The target was the bromodomain of human bromodomain testis-specific protein: RLTNQLQYLQKVVLKDLWKHSFSWPFQRPVDAVKLQLPDYYTIIKNPMDLNTIKKRLENKYYAKASECIEDFNTMFSNCYLYNKPGDDIVLMAQALEKLFMQKLSQM

The starting binder was an antibody Fv: VH: QITLKESGPTLVKPTQTLTLTCTVSGFSLRIRLVHWIRQPPGKALEWLGVILSTDMAKYNAAFMSRLTITKDNSKNQVVLTMNNMDPVDTATYYCARENNVLMAFDYWGQGTLVTVSS VL: DIQMTQSPSSLSASVGDRVTITCKASQDISSYLAWYQQKPGKAPKLLIYDASSRYTGVPDRFSGSGYGTDFTFTISSLQPEDIATYFCQQSYSLPITFGQGTKLEIK

The predicted pose of the binder on its target:
């Protein structure tokens, strides 16, 4: 069942993040083997990405908006935890998080 | 001092594979994105693709079937490979650094003209 | 893909003149718009980012404005060294796209 807030997260927030030119590294699960990140799953216990969130919204996985917001925040926090300040991917995540917070404030 | 320089062949025959190397200095490929962009003679610039510090790459859909971008952080190099070259691919090829904060290309290589002809 | 359409395609002006070039995006790109100068046989140089912010070292005579779909680039008092092609670039979404350019000549 979709609430008005879950509809907004799907139709506005996810849509706007997905089309942002910095979103492409976050559009699929991190493939630690292909990317040669052997410690990734030692450090990151709850992987998250925009496609997983998209599929969860499409399949009505979330009971309430706070669950979906938690997944977005997990995706950003994973990036900050695994990588170093100033890394290209961290700067991209920060830009997306700023847009995310901006769109949330309009909800 | 920040520099980027493209190197590779200037003449390629149709169907051959083009390999261009962008050598950077004055910044780390871990921190800033390097893109490949080309300019056909007298025409607008065309974005080809970008590579991230984690070797993840994104390509313009118009070229993605023939295009590979890789990098070697230890050599400060970003490499463009484009298969099955055609005369319409004749262009000046640039590598350029994106400033993530500005979302714009603040430093460009001098460019290399690649001619594709029999 | 987002199309960037510039006008005019060419322009002839005298030293000291005010020069105005426009750029239209085929969809809303917020302020994610940059302007470049390209002299014959040379790589582009960044002049303006974020629609209106001057890049470091760019003379005050260069300015930009606009938001959404309609953007303007201005040279307040044309100098002899300003002979070049000028073009815009959107960074709102991938693929990155560029205007076709405006060739500026001095009478």
């Amino acid at each position: 069942r979709l609430t008005n807030q879950l509809q907004y997260l799907q139709k506005v927030v996810l849509k706007d993040l997905w089309k942002h030119s910095f979103s492409w590294p976050f559009q699929r699960p991190v493939d630690a083997v292909k990317l040669q990140l052997p410690d990734y799953y030692t450090i990151i216990k709850n992987p998250m990405d925009l496609n997983t969130i998209k599929k969860r919204l499409e399949n009505k996985y979330y009971a309430k908006a706070s669950e979906c917001i938690e997944d977005f925040n997990t995706m950003f926090s994973n990036c900050y935890l695994y990588n170093k300040p100033g890394d290209d991917i961290v700067l991209m995540a920060q830009a997306l998080e700023k847009l995310f917070m901006q769109k949330l404030s309009q909800m | 001092q920040i520099t980027l320089k493209e190197s590779g062949p200037t003449l390629v025959k149709p169907t051959q594979t083009l390999t261009l190397t962008c050598t950077v200095s004055g910044f780390s490929l871990r921190i800033r994105l390097v893109h490949w962009i080309r300019q056909p003679p007298g025409k607008a610039l065309e974005w080809l693709g970008v590579i991230l510090s984690t070797d993840m790459a994104k390509y313009n859909a118009a070229f993605m079937s023939r295009l590979t971008i890789t990098k070697d952080n230890s050599k400060n190099q970003v490499v463009l490979t484009m298969n099955n070259m055609d005369p319409v691919d004749t262009a000046t090829y640039y590598c350029a650094r994106e400033n993530n904060v500005l979302m714009a290309f603040d430093y460009w290589g001098q460019g290399t003209l690649v001619t594709v002809s029999s | 893909d987002i199309q960037m359409t510039q006008s005019p395609s060419s322009l002839s002006a005298s030293v000291g003149d005010r020069v105005t070039i426009t750029c239209k995006a085929s969809q809303d790109i917020s302020s994610y718009l940059a302007w470049y100068q390209q002299k014959p046989g040379k790589a582009p140089k960044l002049l303006i980012y974020d629609a209106s912010s001057r890049y470091t070292g760019v003379p005050d005579r260069f300015s930009g404005s606009g938001y959404g779909t309609d953007f303007t680039f201005t040279i307040s008092s044309l100098q002899p060294e300003d002979i070049a092609t000028y073009f815009c670039q959107q960074s709102y979404s991938l693929p990155i796209t560029f205007g076709q350019g405006t060739k500026l000549e001095i009478k």

Antibody residues are marked HC (heavy chain) or LC (light chain) and numbered sequentially along each chain; unmarked residues belong to the target. All structures and changes in binding were computed predictions, and none was checked by experiment.

The site combined a hydrophobic surface (Phe22, Trp24, Pro25, Leu35, Leu91 and Met92) with two polar stretches. CDR-H2 covered Trp24, and CDR-H3 lay against Phe22. CDR-H1 met the acidic pair Asp87 and Asp88, while CDR-L3 met Lys19 and Ser21. Each step mutated the incumbent, the best design so far.

## Step 1: Around Trp24

HC Leu52Phe, HC Met56Leu and LC Leu94Arg changed three residues that rested on Trp24. Predicted affinity fell sharply, and the starting design stayed. The complex could not be modelled reliably, so crowding or a misplaced charge beside the indole ring was only a possible explanation.

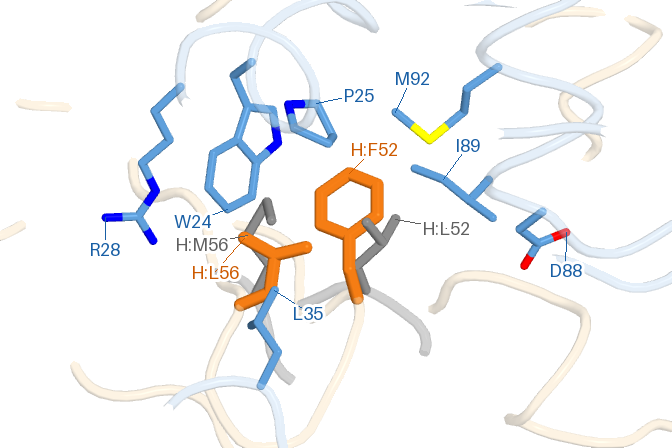
HC Leu52Phe and HC Met56Leu, with old side chains gray, new ones orange and target residues, including Trp24, Pro25 and Leu35, blue. The close-ups each come from a single predicted structure, whose polar contacts are dashed; a bond that most other predictions lack is treated as absent in the text.

## Step 2: Across the heavy-chain loops

HC Ile31Ser and HC Ala57Thr altered marginal contacts near Asp88 and Trp24, respectively, while HC Asn100Pro replaced a residue lying against Phe22 and Leu91. Predicted affinity rose greatly, making this the incumbent. Contacts changed little. Proline may have suited the nonpolar patch and stiffened the loop, but no mutation could be credited separately.

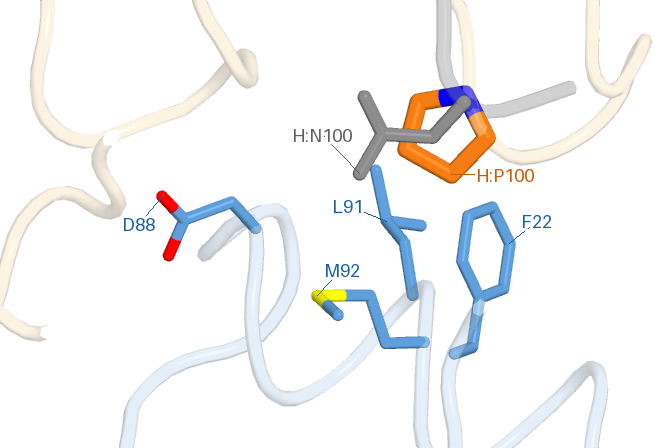
HC Asn100Pro beside target Phe22 and Leu91.

## Step 3: Two aromatic substitutions

HC Met56Trp enlarged a residue touching Trp24, Pro25 and Leu35, and LC Ser93Tyr one that grazed Lys19 and Ser21. The pair was predicted to be neutral and was not kept. Tryptophan retained the same partners and tyrosine hydrogen-bonded to Lys19, but HC Val50 lost Trp24 and HC Leu52 lost Pro25, perhaps cancelling any gain.

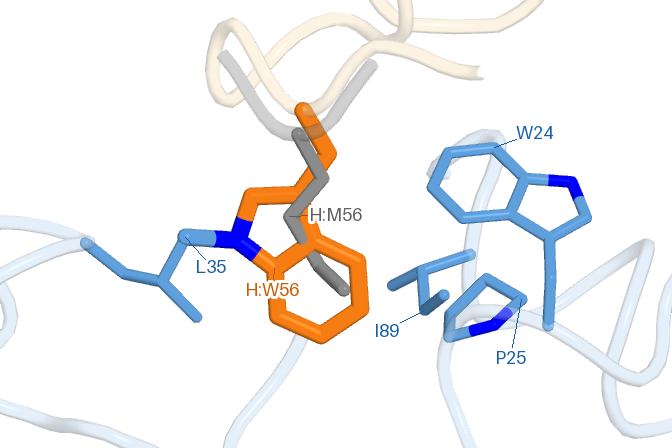
HC Met56Trp with target Trp24, Pro25 and Leu35.

## Step 4: Heavy-chain charges

HC Arg30Thr replaced a salt-bridge partner of Asp87. HC Glu98Phe and HC Pro100Asp changed residues on Phe22, the latter also touching Leu91. The variant came out far behind in the prediction. The salt bridge vanished and aspartate now lay against hydrophobic side chains, where shedding water from a charge is costly. Either could have contributed.

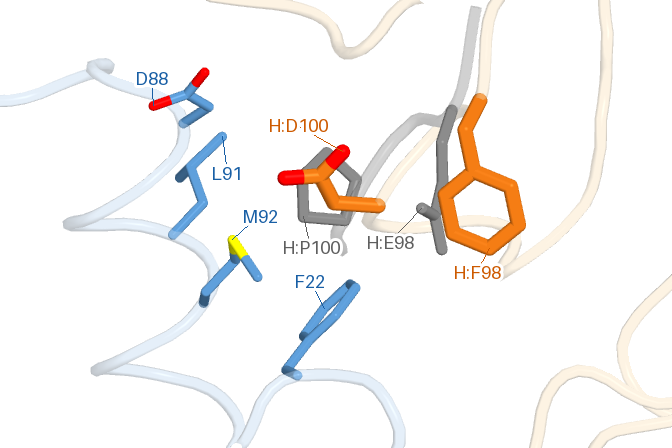
HC Pro100Asp and HC Glu98Phe near target Phe22 and Leu91.

## Step 5: Beside Ser21

LC Ser91Tyr changed a residue whose backbone bonded to Ser21, and LC Ser93Thr one that brushed Lys19 and Ser21. Predicted affinity decreased. Tyrosine kept the bond and pressed against Ser21 and Phe22, but HC Glu98 lost Phe22, and both HC Met103 and LC Tyr32 lost His20. The ring may have displaced its neighbours.

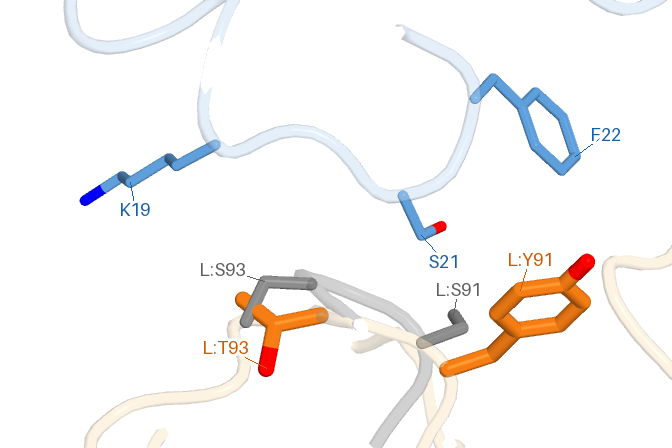
LC Ser91Tyr and LC Ser93Thr with target Lys19, Ser21 and Phe22.

## Step 6: Two asparagines

HC Thr57Asn altered a faint contact with Trp24, and LC Tyr92Asn removed a ring lying on Lys19. Predicted affinity held about level, and the incumbent stayed. LC Asn92 lost the Lys19 packing but kept its backbone bond to Ser21, suggesting that the ring was dispensable.

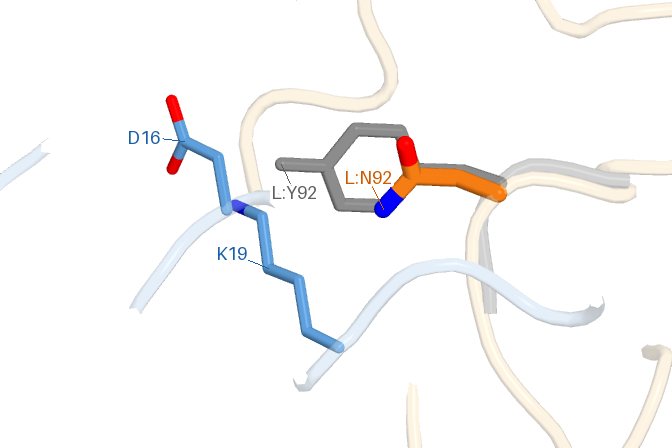
LC Tyr92Asn near target Asp16 and Lys19.

## Step 7: Branched side chains

HC Ser31Ile, HC Glu98Val and LC Ser53Thr replaced residues that, respectively, skimmed the Asp88 region, touched Phe22 and made no lasting contact. Together they were predicted to destabilize the complex severely. Isoleucine settled against Asp87, and HC Arg32 formed a salt bridge with Asp88 as HC Ser53 lost its bonds there. Since this reversed part of step 2, a bulky hydrophobe at HC position 31 plausibly suited the acidic patch poorly, though it was not tested alone.

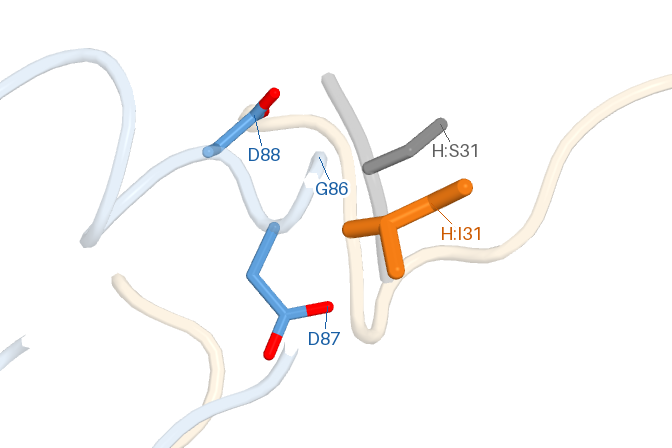
HC Ser31Ile beside target Gly86, Asp87 and Asp88.

## Step 8: Facing Phe22 and Lys19

HC Glu98Met removed a charge against Phe22, and LC Tyr92Ala trimmed the ring on Lys19. Predicted affinity increased slightly, and both were carried forward. Methionine stayed on Phe22, perhaps as a better nonpolar match, and alanine kept the backbone bond to Ser21. HC Ser31 gained a bond to Asp87. Asp88 again switched from HC Ser53 to HC Arg32, so that switch alone was unlikely to explain step 7.

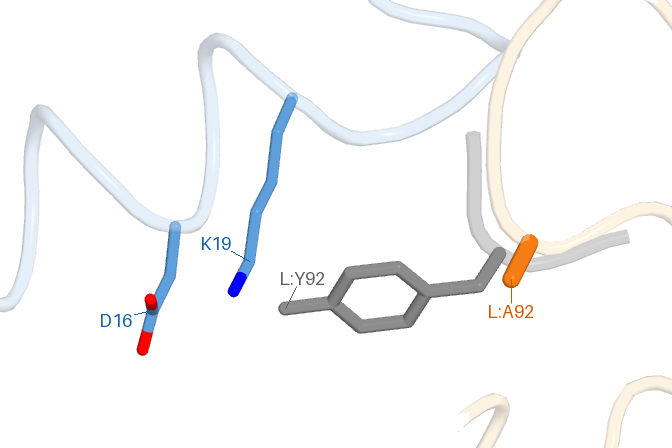
LC Tyr92Ala near target Asp16 and Lys19.

## Step 9: Hydrophobic exchanges

HC Leu33Met changed a residue on Asp88 and Met92, HC Val101Met one on Leu91, and LC Ala92Val one whose backbone held Ser21. The set was predicted to be deleterious. Valine preserved the Ser21 bond, but HC Met33 lost Met92 and HC Met101 had no stable contact, so the longer side chains may have fitted less well.

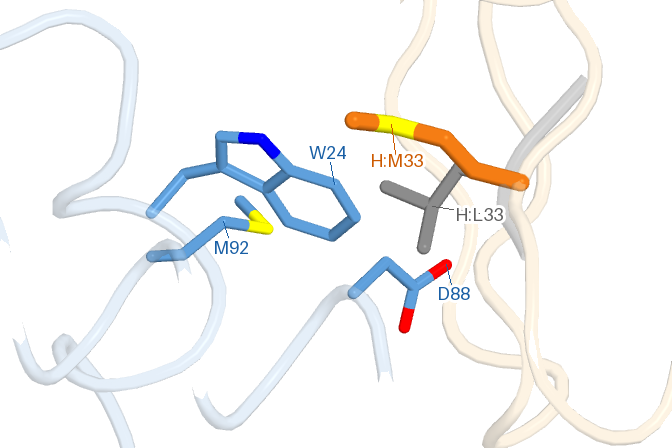
HC Leu33Met with target Trp24, Asp88 and Met92.

## Step 10: A methionine and two histidines

HC Leu52Met replaced a residue against Trp24, Pro25 and Ile89. LC Ala92His and LC Leu94His changed two partners of Ser21, the second also touching Trp24. The prediction was about even, leaving the incumbent in place. All three kept their partners, and LC His94 added a bond to the Ser21 backbone. These positions apparently allowed some variation.

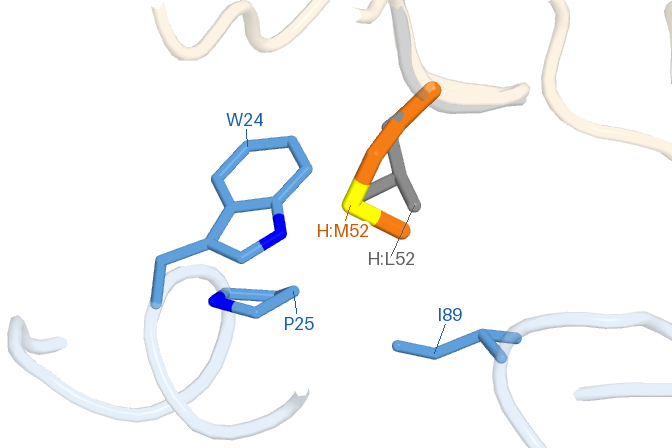
HC Leu52Met against target Trp24, Pro25 and Ile89.

## Step 11: Glycine in CDR-H1

HC Leu33Gly, made alone, removed a side chain touching Asp88 and Met92. It was predicted to be beneficial and gave the new incumbent. Glycine kept the backbone bond to Asp88. HC Leu52 traded Ile89 for Asp88 and Met92, and the HC Ser53 backbone bonded to Asp88 again, while HC Arg32 lost its salt bridge. Removing bulk probably let CDR-H2 settle more favourably.

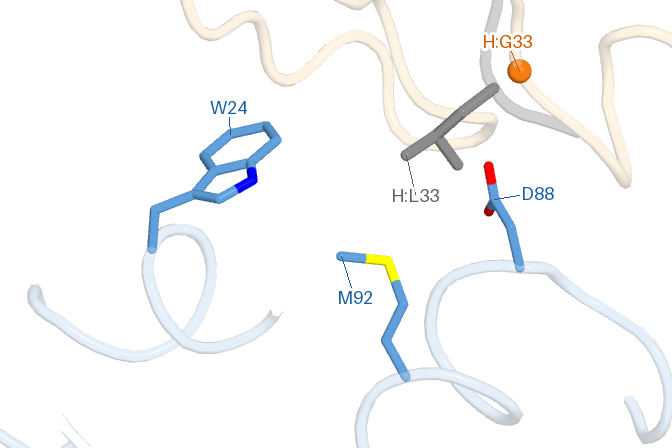
HC Leu33Gly with target Trp24, Asp88 and Met92.

## Step 12: Three rings

HC Met56Phe changed the residue on Trp24, Pro25 and Leu35, HC Met103Tyr the one on His20 and Phe22, and LC Ser93His a glancing partner of Lys19. Predicted affinity fell. The packing partners remained, and hydrogen bonds to His20 and the Lys19 backbone appeared, so the contacts did not explain the loss.

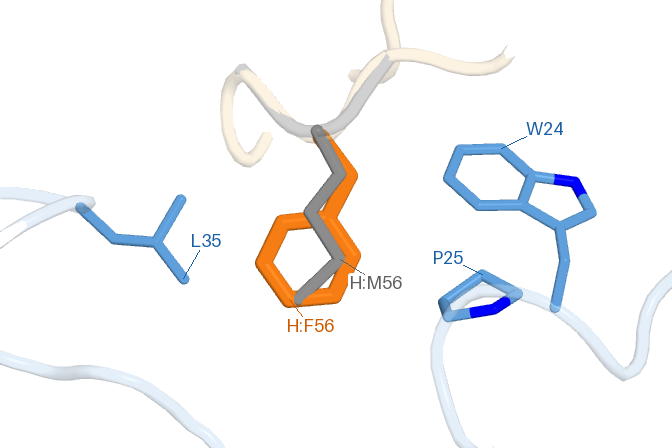
HC Met56Phe against target Trp24, Pro25 and Leu35.

## Step 13: Small residues in three loops

HC Ser31Thr altered a hydrogen-bond partner of Asp87, HC Asp55Gly a faint contact with Leu35, and LC Ala92Asp a backbone partner of Ser21. This variant came out behind in the prediction. Threonine lost the Asp87 bond, while the backbone bonds survived. The step could not separate that loss from the changes in charge.

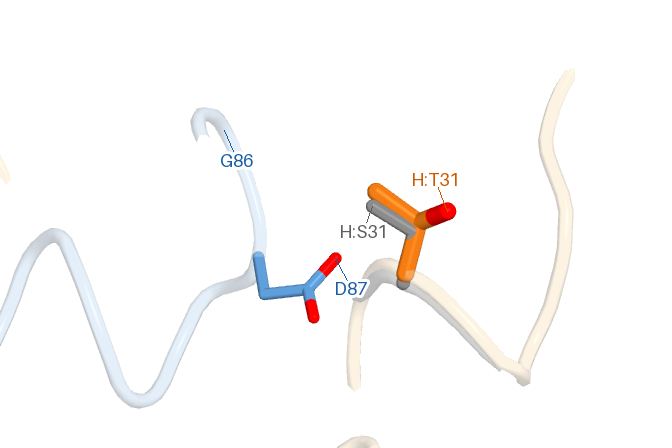
HC Ser31Thr beside target Gly86 and Asp87.

## Step 14: Polar replacements

HC Met103Thr shortened a residue on His20 and Phe22, LC Tyr32Ser removed a ring grazing His20, and LC Leu94Glu put a charge against Ser21 and Trp24. The combination was predicted to destabilize the complex. Glutamate hydrogen-bonded to Trp24, but both His20 contacts disappeared. Reduced hydrophobic cover was a plausible cause.

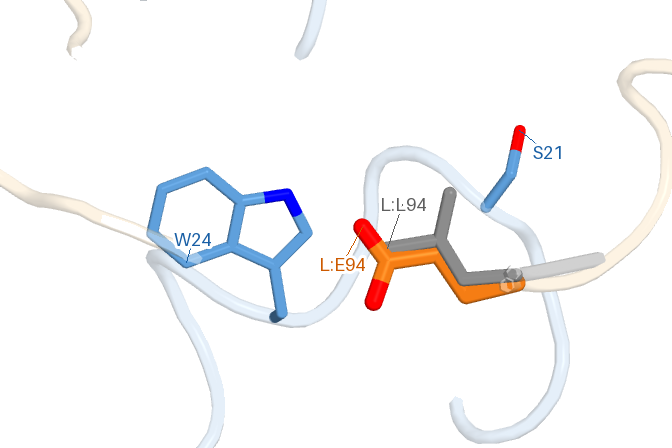
LC Leu94Glu with target Ser21 and Trp24.

## Step 15: Lysine in CDR-H2

HC Ser53Lys replaced a residue bonded to Asp88 through backbone and side chain, and LC Ser93Thr one scarcely reaching Lys19. Predicted affinity was essentially unchanged, and neither was kept. Lysine gained a salt bridge with Asp87 and a bond to Asn83, possibly offset by losing serine's side-chain bond and the contact between HC Thr54 and Ile89.

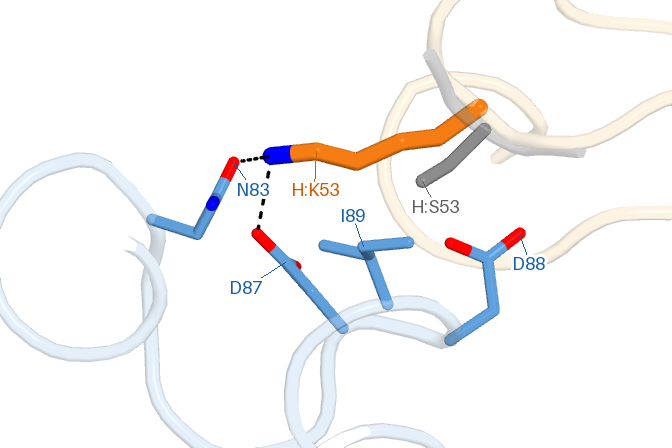
HC Ser53Lys among target Asn83, Asp87, Asp88 and Ile89.

## Step 16: Near Leu35

HC Asp55Gly, now alone, removed a side chain at the fringe of Leu35. It was predicted to be neutral, and the incumbent stayed. Glycine remained just as peripheral, making this mutation an unlikely sole cause of the decline in step 13.

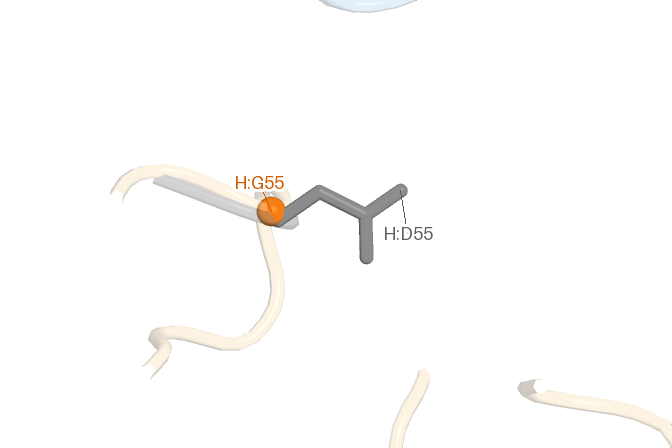
HC Asp55Gly, with no target residue near enough to draw.

## Step 17: An aspartate in CDR-L1

HC Ser31Thr and HC Asp55Gly again changed the residues by Asp87 and Leu35, joined by LC Ser30Asp at a position without lasting target contact. The variant drew level in the prediction and was not adopted. The Asp87 bond was lost again, which pointed indirectly to LC Ala92Asp as the liability in step 13, perhaps through repulsion from nearby Asp16.

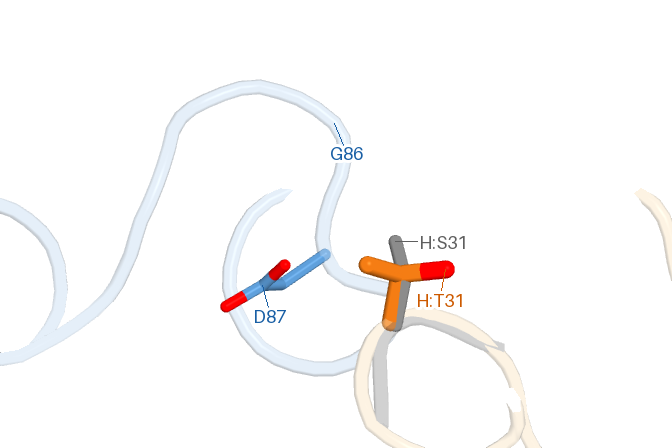
HC Ser31Thr near target Gly86 and Asp87.

## What the predictions favoured

The best design came from step 11, with predicted affinity far above the start. It carried HC Ile31Ser, HC Leu33Gly, HC Ala57Thr, HC Glu98Met, HC Asn100Pro and LC Tyr92Ala.

Its sequence was: VH: QITLKESGPTLVKPTQTLTLTCTVSGFSLRSRGVHWIRQPPGKALEWLGVILSTDMTKYNAAFMSRLTITKDNSKNQVVLTMNNMDPVDTATYYCARMNPVLMAFDYWGQGTLVTVSS VL: DIQMTQSPSSLSASVGDRVTITCKASQDISSYLAWYQQKPGKAPKLLIYDASSRYTGVPDRFSGSGYGTDFTFTISSLQPEDIATYFCQQSASLPITFGQGTKLEIK

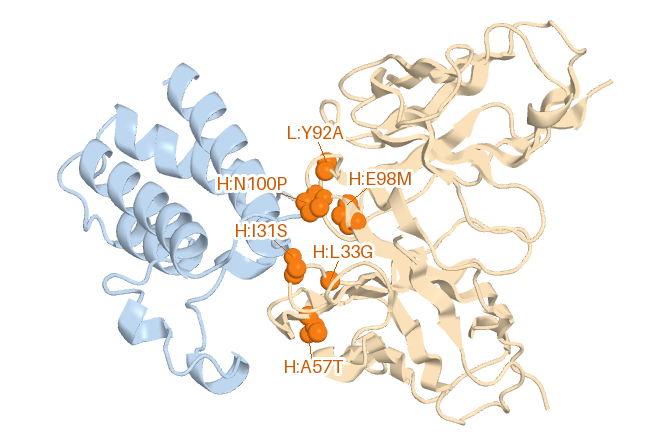
The final complex, with the target pale blue, the binder pale orange and side chains differing from the start as orange spheres.

At Asp87 and Asp88, the predictions favoured small residues and backbone hydrogen bonds, supplied by HC Ser31, HC Gly33 and HC Ser53. The glycine was the only predicted gain traced to a single mutation. Threonine at HC position 31 and lysine at HC position 53 appeared tolerable.

Over the hydrophobic surface, they favoured moderately sized nonpolar side chains: HC Val50, HC Leu52, HC Met56 and LC Leu94 around Trp24, and HC Pro100 and HC Met103 on Phe22. Ser21 was held by the backbones of LC Ser91 and LC Ala92, where small side chains sufficed.

The features to avoid, all inferred from combined mutations, were charge at HC position 100 or LC position 94, aspartate at LC position 92, and bulk at HC position 31 or LC position 91. Added rings and extra hydrogen bonds were no guarantee of higher predicted affinity.